Tuning an antibody against a fungal DRBM domain

The starting design is an antibody Fv that sits across two helices and a strand of its target, a DRBM domain-containing protein from Omphalotaceae. Every structure and binding effect described here comes from prediction rather than measurement.

Target: MNPILPSPLISTISLSMDEFVHALNNLAQSRHLTVYYSDTHTGTQHAGVWLSIVYINGVEHGRGTGTSRKDAHAAAAKEALRVLELV

Starting design: VH: QVQLKQSGPGLVQPSQSLSITCTVSGFSLTDSLVHWVRQSPGKGLEWLGVINYKGRTAYNTPFTSRLSINKDNSKSQVFFKMNSLQSNDTAIYYCARQNLFTGLYIDYWGQGTLVTVSA VL: DILLTQSPVILSVSPGERVSFSCRASQSVRKKLHWYQQRTNGSPRLLIKYATQSVDGIPSRFSGSGSGTDFTLSINSVESEDIADYYCQQSTSLPWTFGAGTKLELK

Backbone model:
Amino acid sequence: MNPILPSPLISTISLSMDEFVHALNNLAQSRHLTVYYSDTHTGTQHAGVWLSIVYINGVEHGRGTGTSRKDAHAAAAKEALRVLELV
Amino acid sequence: QVQLKQSGPGLVQPSQSLSITCTVSGFSLTDSLVHWVRQSPGKGLEWLGVINYKGRTAYNTPFTSRLSINKDNSKSQVFFKMNSLQSNDTAIYYCARQNLFTGLYIDYWGQGTLVTVSA
Amino acid sequence: DILLTQSPVILSVSPGERVSFSCRASQSVRKKLHWYQQRTNGSPRLLIKYATQSVDGIPSRFSGSGSGTDFTLSINSVESEDIADYYCQQSTSLPWTFGAGTKLELK
């Protein structure tokens, strides 16, 4: 009896917040796109909000907010990838 | 010179499948996303789905069960298939390019394929 | 889904007049709002990208303004070849959505 090979699986691994920045960087590196973030902080150091805007080849593709710059970067990258990577 | 040239049937019987081939020139499918949009008197311009530069797809919710978009990069062809057509699927169907490098918009459209679903 | 409401449905003009087309979004699309022209029996043609940015090959009489939810396409002096339907489209989120269009016709 031959073993039944499983059907090819579509990856169901969703990206964590850290992985969105890496995925955008990988796309940009493989396709020679320029990626730039503009970061702005408002409020107090302990109660403020970061706003990050990500530009690809000079065009805004996403923006996001967070309590840290890292989280704001990830949110901006996530928005940019929703159309380009369909995630 | 960027072009998207569409083929496919003009008349389709109810419950049949629609197949349209979009053949592109002047650019590579590995540098673009191809969107599908239809235009009908009842609903105007309606986004149906997209295939990205890697071949990953997304479909508008009403169509997820009956729409399939595929491509062959080496032939510069994108294939649109929709099953179970009814009369309200009568429309002009377009393929449309998004350049991966320039932004989140459609810059070129195919000539359209008129699809009539007979009663 | 983001709803785009275009007004008016029909604009009737004489050549040389300035006209404006309105598009309102049900939620902010920031600048990810684009305008297309469709002549009779033709495919849509990109006129303005990102609300305000010019597109190569489009006459300078076309301009766009707005951000967020309220957008305007303007033609500063209408020519006869501008008789067409005009659509706005948002690219902030999938599904991408279009307005119902505004028809520009001669008086």
């Amino acid at each position: 009896m031959n073993p039944i090979l499983p059907s090819p699986l579509i990856s169901t691994i969703s990206l964590s917040m850290d992985e969105f920045v890496h995925a955008l960087n990988n796309l940009a590196q493989s396709r020679h796109l320029t990626v730039y973030y503009s970061d702005t902080h408002t409020g107090t150091q302990h109660a403020g909000v970061w706003l990050s805007i990500v530009y690809i080849n000079g065009v805004e593709h996403g923006r996001g907010t967070g309590t840290s710059r890292k989280d704001a970067h990830a949110a901006a990258a996530k928005e940019a990838l929703r159309v380009l990577e369909l995630v | 010179q960027v072009q998207l040239k569409q083929s496919g049937p003009g008349l389709v019987q109810p419950s049949q499948s629609l197949s349209i081939t979009c053949t592109v020139s002047g650019f590579s499918l590995t540098d673009s996303l191809v969107h599908w949009v239809r235009q009908s008197p009842g609903k105007g311009l309606e986004w149906l789905g997209v295939i990205n530069y890697k071949g990953r797809t997304a479909y508008n919710t009403p169509f997820t069960s009956r729409l399939s978009i595929n491509k062959d990069n080496s032939k510069s062809q994108v294939f649109f298939k929709m099953n179970s057509l009814q009369s309200n699927d009568t429309a002009i169907y377009y393929c449309a390019r998004q350049n991966l490098f320039t932004g989140l918009y459609i810059d070129y459209w195919g000539q359209g394929t008129l699809v009539t679903v007979s009663a | 889904d983001i709803l785009l409401t275009q007004s008016p449905v029909i604009l009737s003009v004489s050549p040389g007049e300035r006209v404006s087309f309105s598009c309102r979004a049900s939620q902010s699309v920031r600048k990810k709002l684009h305008w297309y022209q469709q002549r009779t029996n033709g495919s849509p043609r990109l006129l303005i990208k990102y609300a305000t940015q010019s597109v190569d090959g489009i006459p300078s009489r076309f301009s766009g303004s707005g951000s967020g939810t309220d957008f305007t396409l303007s033609i500063n002096s209408v020519e006869s070849e501008d008789i067409a339907d005009y659509y706005c489209q948002q690219s902030t989120s999938l599904p991408w959505t279009f307005g119902a269009g505004t028809k520009l016709e001669l008086k």

We number each chain sequentially, not by an antibody scheme. H: marks the heavy chain and L: the light, and residues without a prefix belong to the target.

The heavy chain surrounds helical Arg31 with H:Asp31, H:Tyr53, H:Leu100 and H:Phe101, and its CDR-H2 grips Glu85 and Leu86 near the target's C-terminus. The light chain reaches Val59 and Arg63 on the strand and forms salt bridges to helical Glu79. We compare each variant with the reference, the best design so far.

1. As far as predicted binding goes, H:p.Tyr53Gln with L:p.Arg30Ser is severely detrimental. In the reference, H:Tyr53 rests against Leu27, Arg31 and Glu85, hydrogen-bonding to the last, while L:Arg30 pairs with Glu79. The variant has no reliable placement. Losing the ring, the charge or both could be responsible.

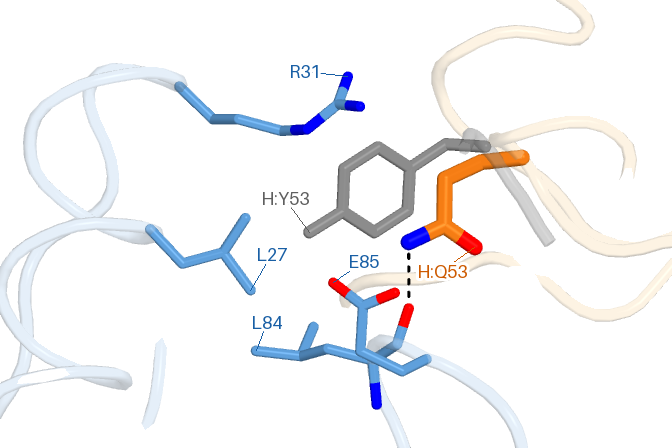
H:p.Tyr53Gln beside Leu27, Arg31, Leu84 and Glu85, with the old side chain gray, the new one orange and target residues blue. Only one of the repeated predictions is pictured each time, with dashes for its possible hydrogen bonds; only those that persist from model to model count as bonds in the text.

2. Consider H:p.Leu100Phe with H:p.Leu104Phe, which tends to worsen modeled binding greatly. These CDR-H3 leucines lie against Arg31 and against His61 and Val83, respectively. With phenylalanines the complex is no longer convincingly predicted, perhaps because at least one rigid ring cannot fit.

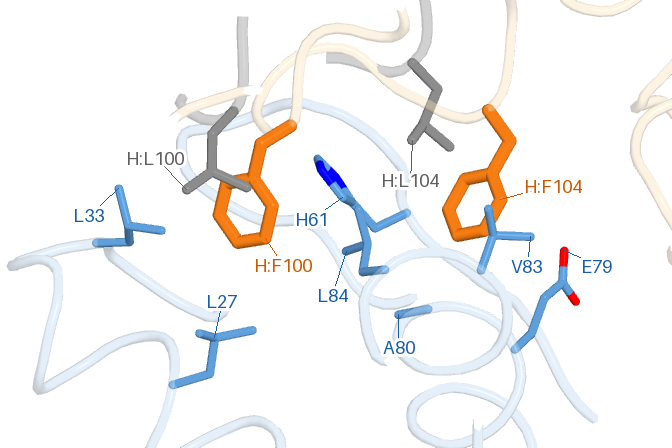
H:p.Leu100Phe and H:p.Leu104Phe with nearby Leu27, Leu33, His61, Val83 and Leu84.

3. What is modeled here is H:p.Thr57Ile with L:p.Thr92Phe, and it appears to enhance binding. H:Thr57 only grazes Leu86, and L:Thr92 has no consistent contact. Now the isoleucine brushes Leu9 too, the phenylalanine brushes Glu79, and H:Arg56 meets Ile13. Extra nonpolar surface at the rim may help, though such light contacts explain little. Both edits enter the reference.

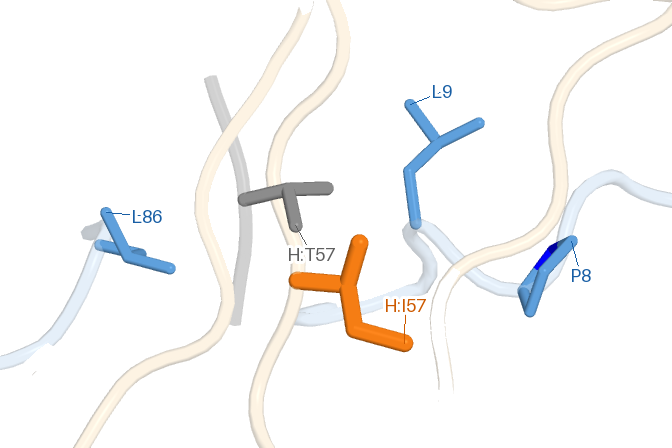
H:p.Thr57Ile with Pro8, Leu9 and Leu86.

4. It is H:p.Leu100Val with L:p.Arg30Tyr that we evaluate next, and the result is predicted to be a far looser binder than the reference. Valine shortens a side chain that leans on Arg31, and tyrosine cannot keep the salt bridge to Glu79. No dependable pose emerges, so we cannot divide the blame.

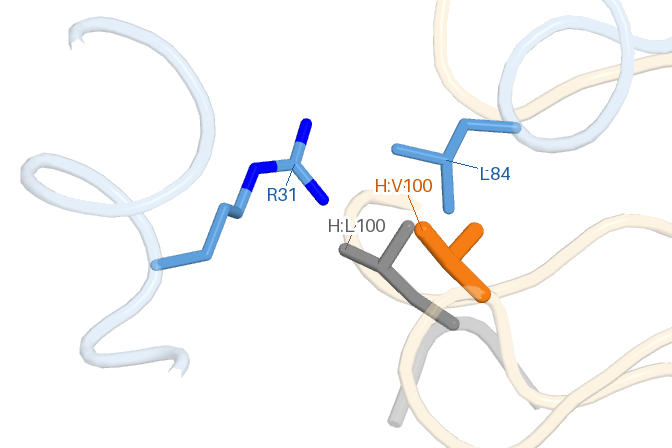
H:p.Leu100Val with Arg31 and Leu84.

5. Against the target, the H:p.Val50Phe form is expected to perform far worse than the reference. H:Val50, at the base of CDR-H2, nestles against Leu86, and the variant finds no trustworthy binding position. Phenylalanine is also hydrophobic, so its size is the likely problem.

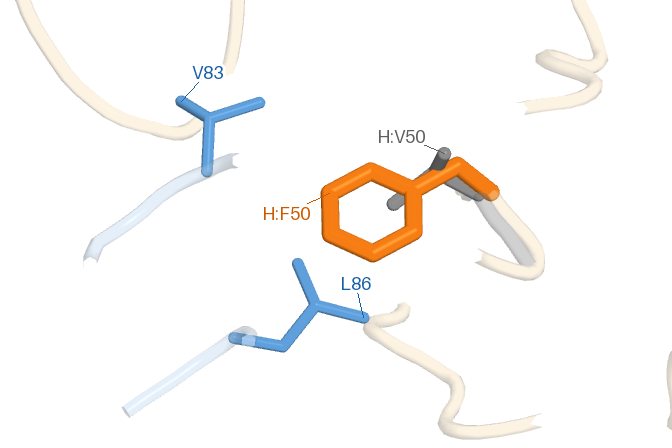
H:p.Val50Phe laid onto the earlier pose, with Val83 and Leu86.

6. For predicted binding, H:p.Ala58Ser with L:p.Lys32His is about neutral. The polar serine barely reaches Leu86, where alanine sits snugly. L:Lys32 bonds to Glu79 and the His61 backbone, whereas histidine lies against Val59 and His61 and hydrogen-bonds to the Glu60 backbone. The binder shifts, gaining contact with Val87 but losing the bonds from H:Thr30 and H:Asp31 to Arg31. Gains and losses seem to cancel, and we keep neither edit.

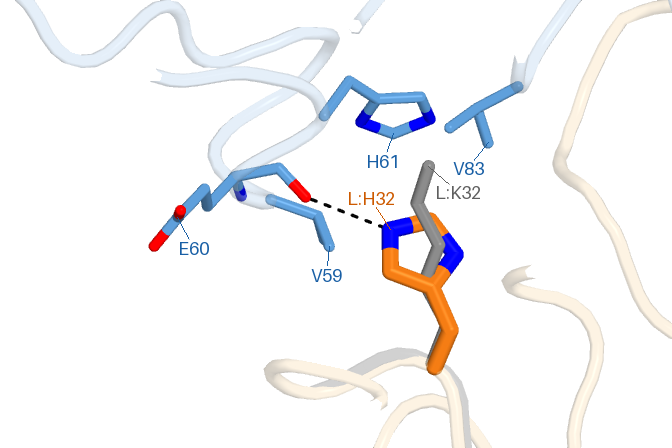
L:p.Lys32His with Val59, Glu60, His61 and Val83, the old binder laid onto the new pose.

7. Take H:p.Leu100Val alone, which tends to worsen computed binding. Leucine presses on Arg31, but valine only skims Leu27, Leu33 and Leu84, and L:Trp96 loses Val83. In this pose the shorter side chain seems unable to fill the space, despite added CDR-H2 packing.

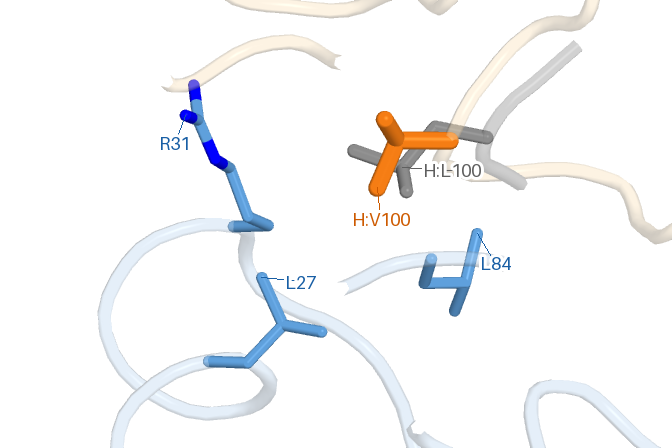
H:p.Leu100Val with Leu27, Arg31 and Leu84.

8. Here we model H:p.Ile57Thr with L:p.Arg30Tyr, and the pair appears to impair binding. The restored threonine still just grazes the target, and H:Arg56 lets go of Ile13. Tyrosine keeps arginine's packing on Arg63 and removes a like-charge approach, but gives up the Glu79 salt bridge. CDR-H3 also loses contacts, and either edit could contribute.

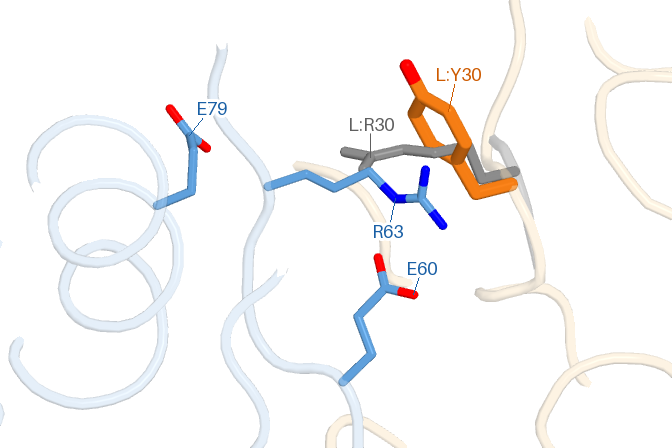
L:p.Arg30Tyr with Glu60, Arg63 and Glu79.

9. Now H:p.Leu100Val with L:p.Lys32His is under evaluation, and the result is a predicted tighter binder than the reference. Histidine again trades the Glu79 salt bridge for the strand at Val59 to His61, and the pose moves as H:Thr30 and H:Asp31 release Arg31. This time valine packs against Arg31, with a backbone hydrogen bond as well. H:Phe101 gains the target's His32, while H:Leu33 and H:Gln98 reach Val87. Since valine alone is unfavorable, its fit probably depends on the pose that accompanies histidine. We carry both forward.

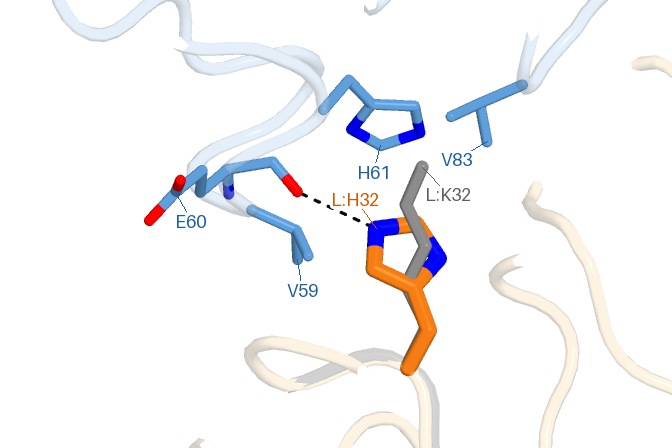
L:p.Lys32His with Val59, Glu60, His61 and Val83, the old binder laid onto the new pose.

10. The H:p.Phe101Ile plus L:p.Arg30Tyr form performs far worse than the reference in the prediction. H:Phe101 covers Arg31 and His32, and L:Arg30 by now bridges both Glu60 and Glu79. Without that flat ring and positive charge, the binder's position becomes uncertain, and we cannot separate the two losses.

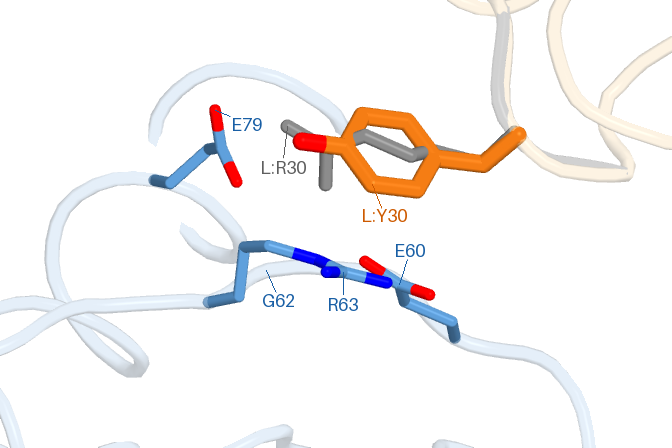
L:p.Arg30Tyr laid onto the earlier pose, with Glu60, Gly62, Arg63 and Glu79.

11. As far as modeled binding goes, H:p.Phe101Glu is strongly detrimental. Glutamate hydrogen-bonds to the target's His32 but loses the ring's packing there and on Arg31. The pose slips, breaking the hydrogen bonds from H:Val100 to Arg31 and from H:Gln98 to Val87. Arg31 apparently offers this position a surface to lie on more than a charge to pair with.

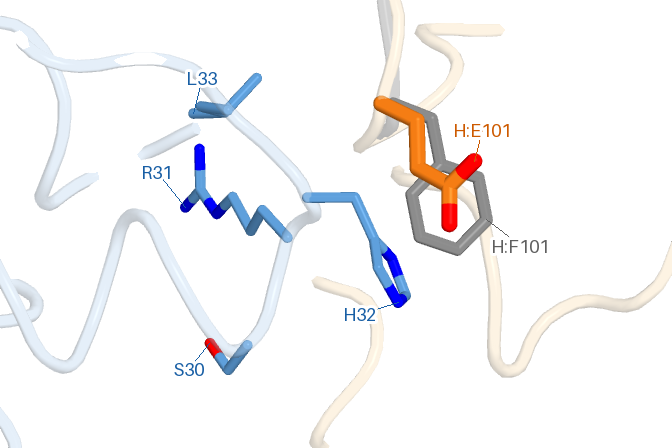
H:p.Phe101Glu with Ser30, Arg31, His32 and Leu33.

12. Consider L:p.His32Met, which tends to weaken predicted binding. Methionine keeps His61 and picks up Val83, but loses Val59 and the hydrogen bond to the Glu60 backbone. Its side chain has no hydrogen-bond donor, which plausibly makes it a poorer partner for an exposed strand.

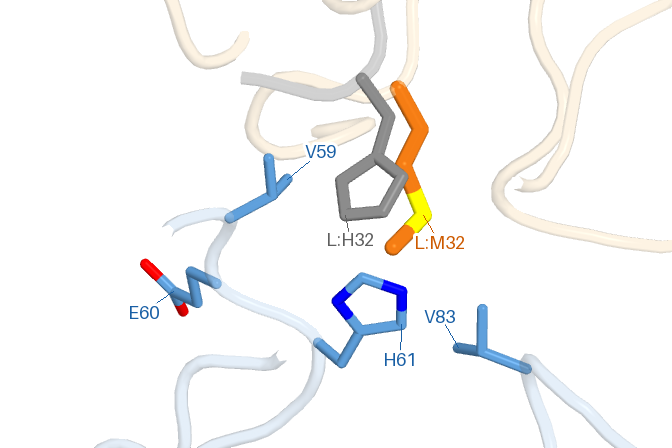
L:p.His32Met with Val59, Glu60, His61 and Val83.

13. What is modeled in this case is H:p.Leu33Ala, and it appears to improve binding. The CDR-H1 leucine packs against Val87, which alanine hardly reaches. However, H:His35 now meets Val87, and H:Asn52 gains Leu86 and a hydrogen bond to the Glu85 backbone, though CDR-H3 gives up some contacts. Removing bulk probably lets the target's tail settle in more closely. The alanine joins the reference.

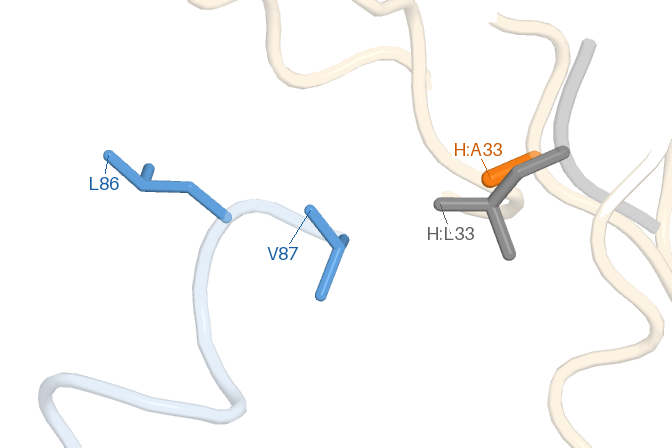
H:p.Leu33Ala with Leu86 and Val87.

14. We evaluate H:p.Asn52Ser with L:p.Tyr50Ser, and the computed result is a much looser binder than the reference. The shorter H:Ser52 loses asparagine's hold on the Glu85 backbone and Leu86, and scarcely meets Val87. L:Ser50 still touches Val59, as tyrosine does, but L:His32 loses it. Both the tail and strand contacts seem to suffer, and neither edit is tested alone.

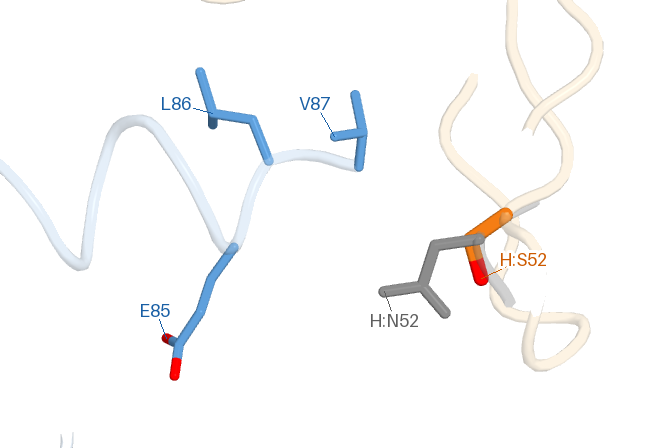
H:p.Asn52Ser with Glu85, Leu86 and Val87.

15. Against the target, the L:p.Leu94Ile form is predicted to perform on a par with the reference. This CDR-L3 leucine rests on Leu86, whereas isoleucine only brushes Val87. The contacts do not explain why that costs so little, and the reference keeps leucine.

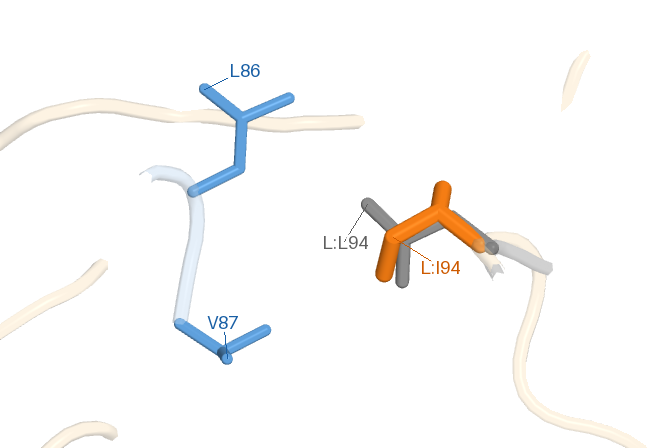
L:p.Leu94Ile with Leu86 and Val87.

16. For expected binding, H:p.Val50Ile with L:p.Lys31His is highly detrimental. L:His31 grazes Val59 just as lysine does. H:Ile50 presses on Val87, which valine only skirts, while H:His35 loses Val87 and H:Asn52 loses Glu85 and Leu86. As with phenylalanine, extra bulk may displace the tail, although the light-chain edit could contribute.

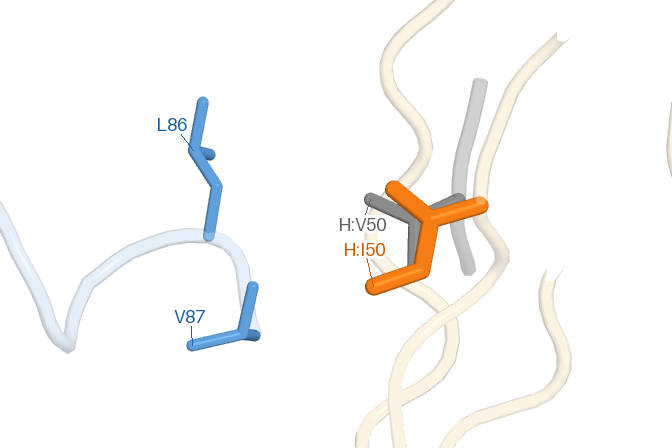
H:p.Val50Ile with Leu86 and Val87.

The best design overall is variant 13, carrying H:p.Leu33Ala, H:p.Thr57Ile, H:p.Leu100Val, L:p.Lys32His and L:p.Thr92Phe. It is predicted to bind far better than the starting design, with a confidently modeled interface.

Final design: VH: QVQLKQSGPGLVQPSQSLSITCTVSGFSLTDSAVHWVRQSPGKGLEWLGVINYKGRIAYNTPFTSRLSINKDNSKSQVFFKMNSLQSNDTAIYYCARQNVFTGLYIDYWGQGTLVTVSA VL: DILLTQSPVILSVSPGERVSFSCRASQSVRKHLHWYQQRTNGSPRLLIKYATQSVDGIPSRFSGSGSGTDFTLSINSVESEDIADYYCQQSFSLPWTFGAGTKLELK

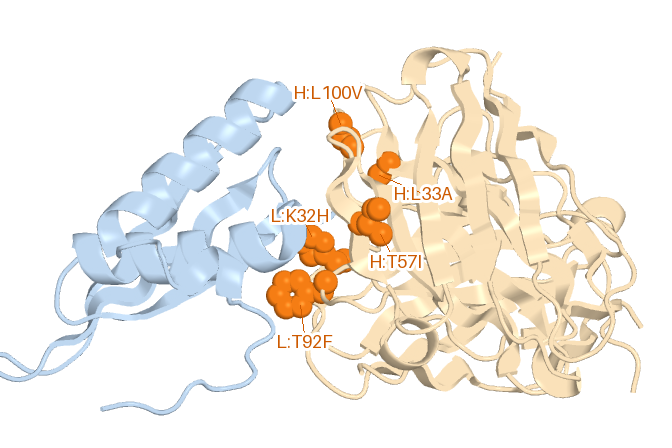
The final complex, with the target pale blue, the binder pale orange and side chains that differ from the start as orange spheres.

So what does this target want? At its Leu86 and Val87 tail, the predictions favor room: small side chains at H:33 and H:50, a lining of H:His35, H:Ala58, H:Gln98, L:Leu94 and L:Trp96, and H:Asn52 hydrogen-bonding to the Glu85 backbone. Beside it, H:Leu104 and L:Phe92 supply nonpolar cover for Val83.

Around Arg31 they favor aromatic packing from H:Phe101 and H:Tyr53, with valine at H:100 only in the company of L:His32. That histidine suits the strand, offering both a ring and a backbone hydrogen bond. L:Arg30 looks worth keeping for Glu60 and Glu79, since every variant replacing it fares worse, though always alongside another edit.

The models argue against added bulk at H:50, phenylalanines at H:100 and H:104 together, an acid at H:101 and methionine at L:32. They also favor judging edits in combination, because a side chain that fits poorly in one pose can suit another.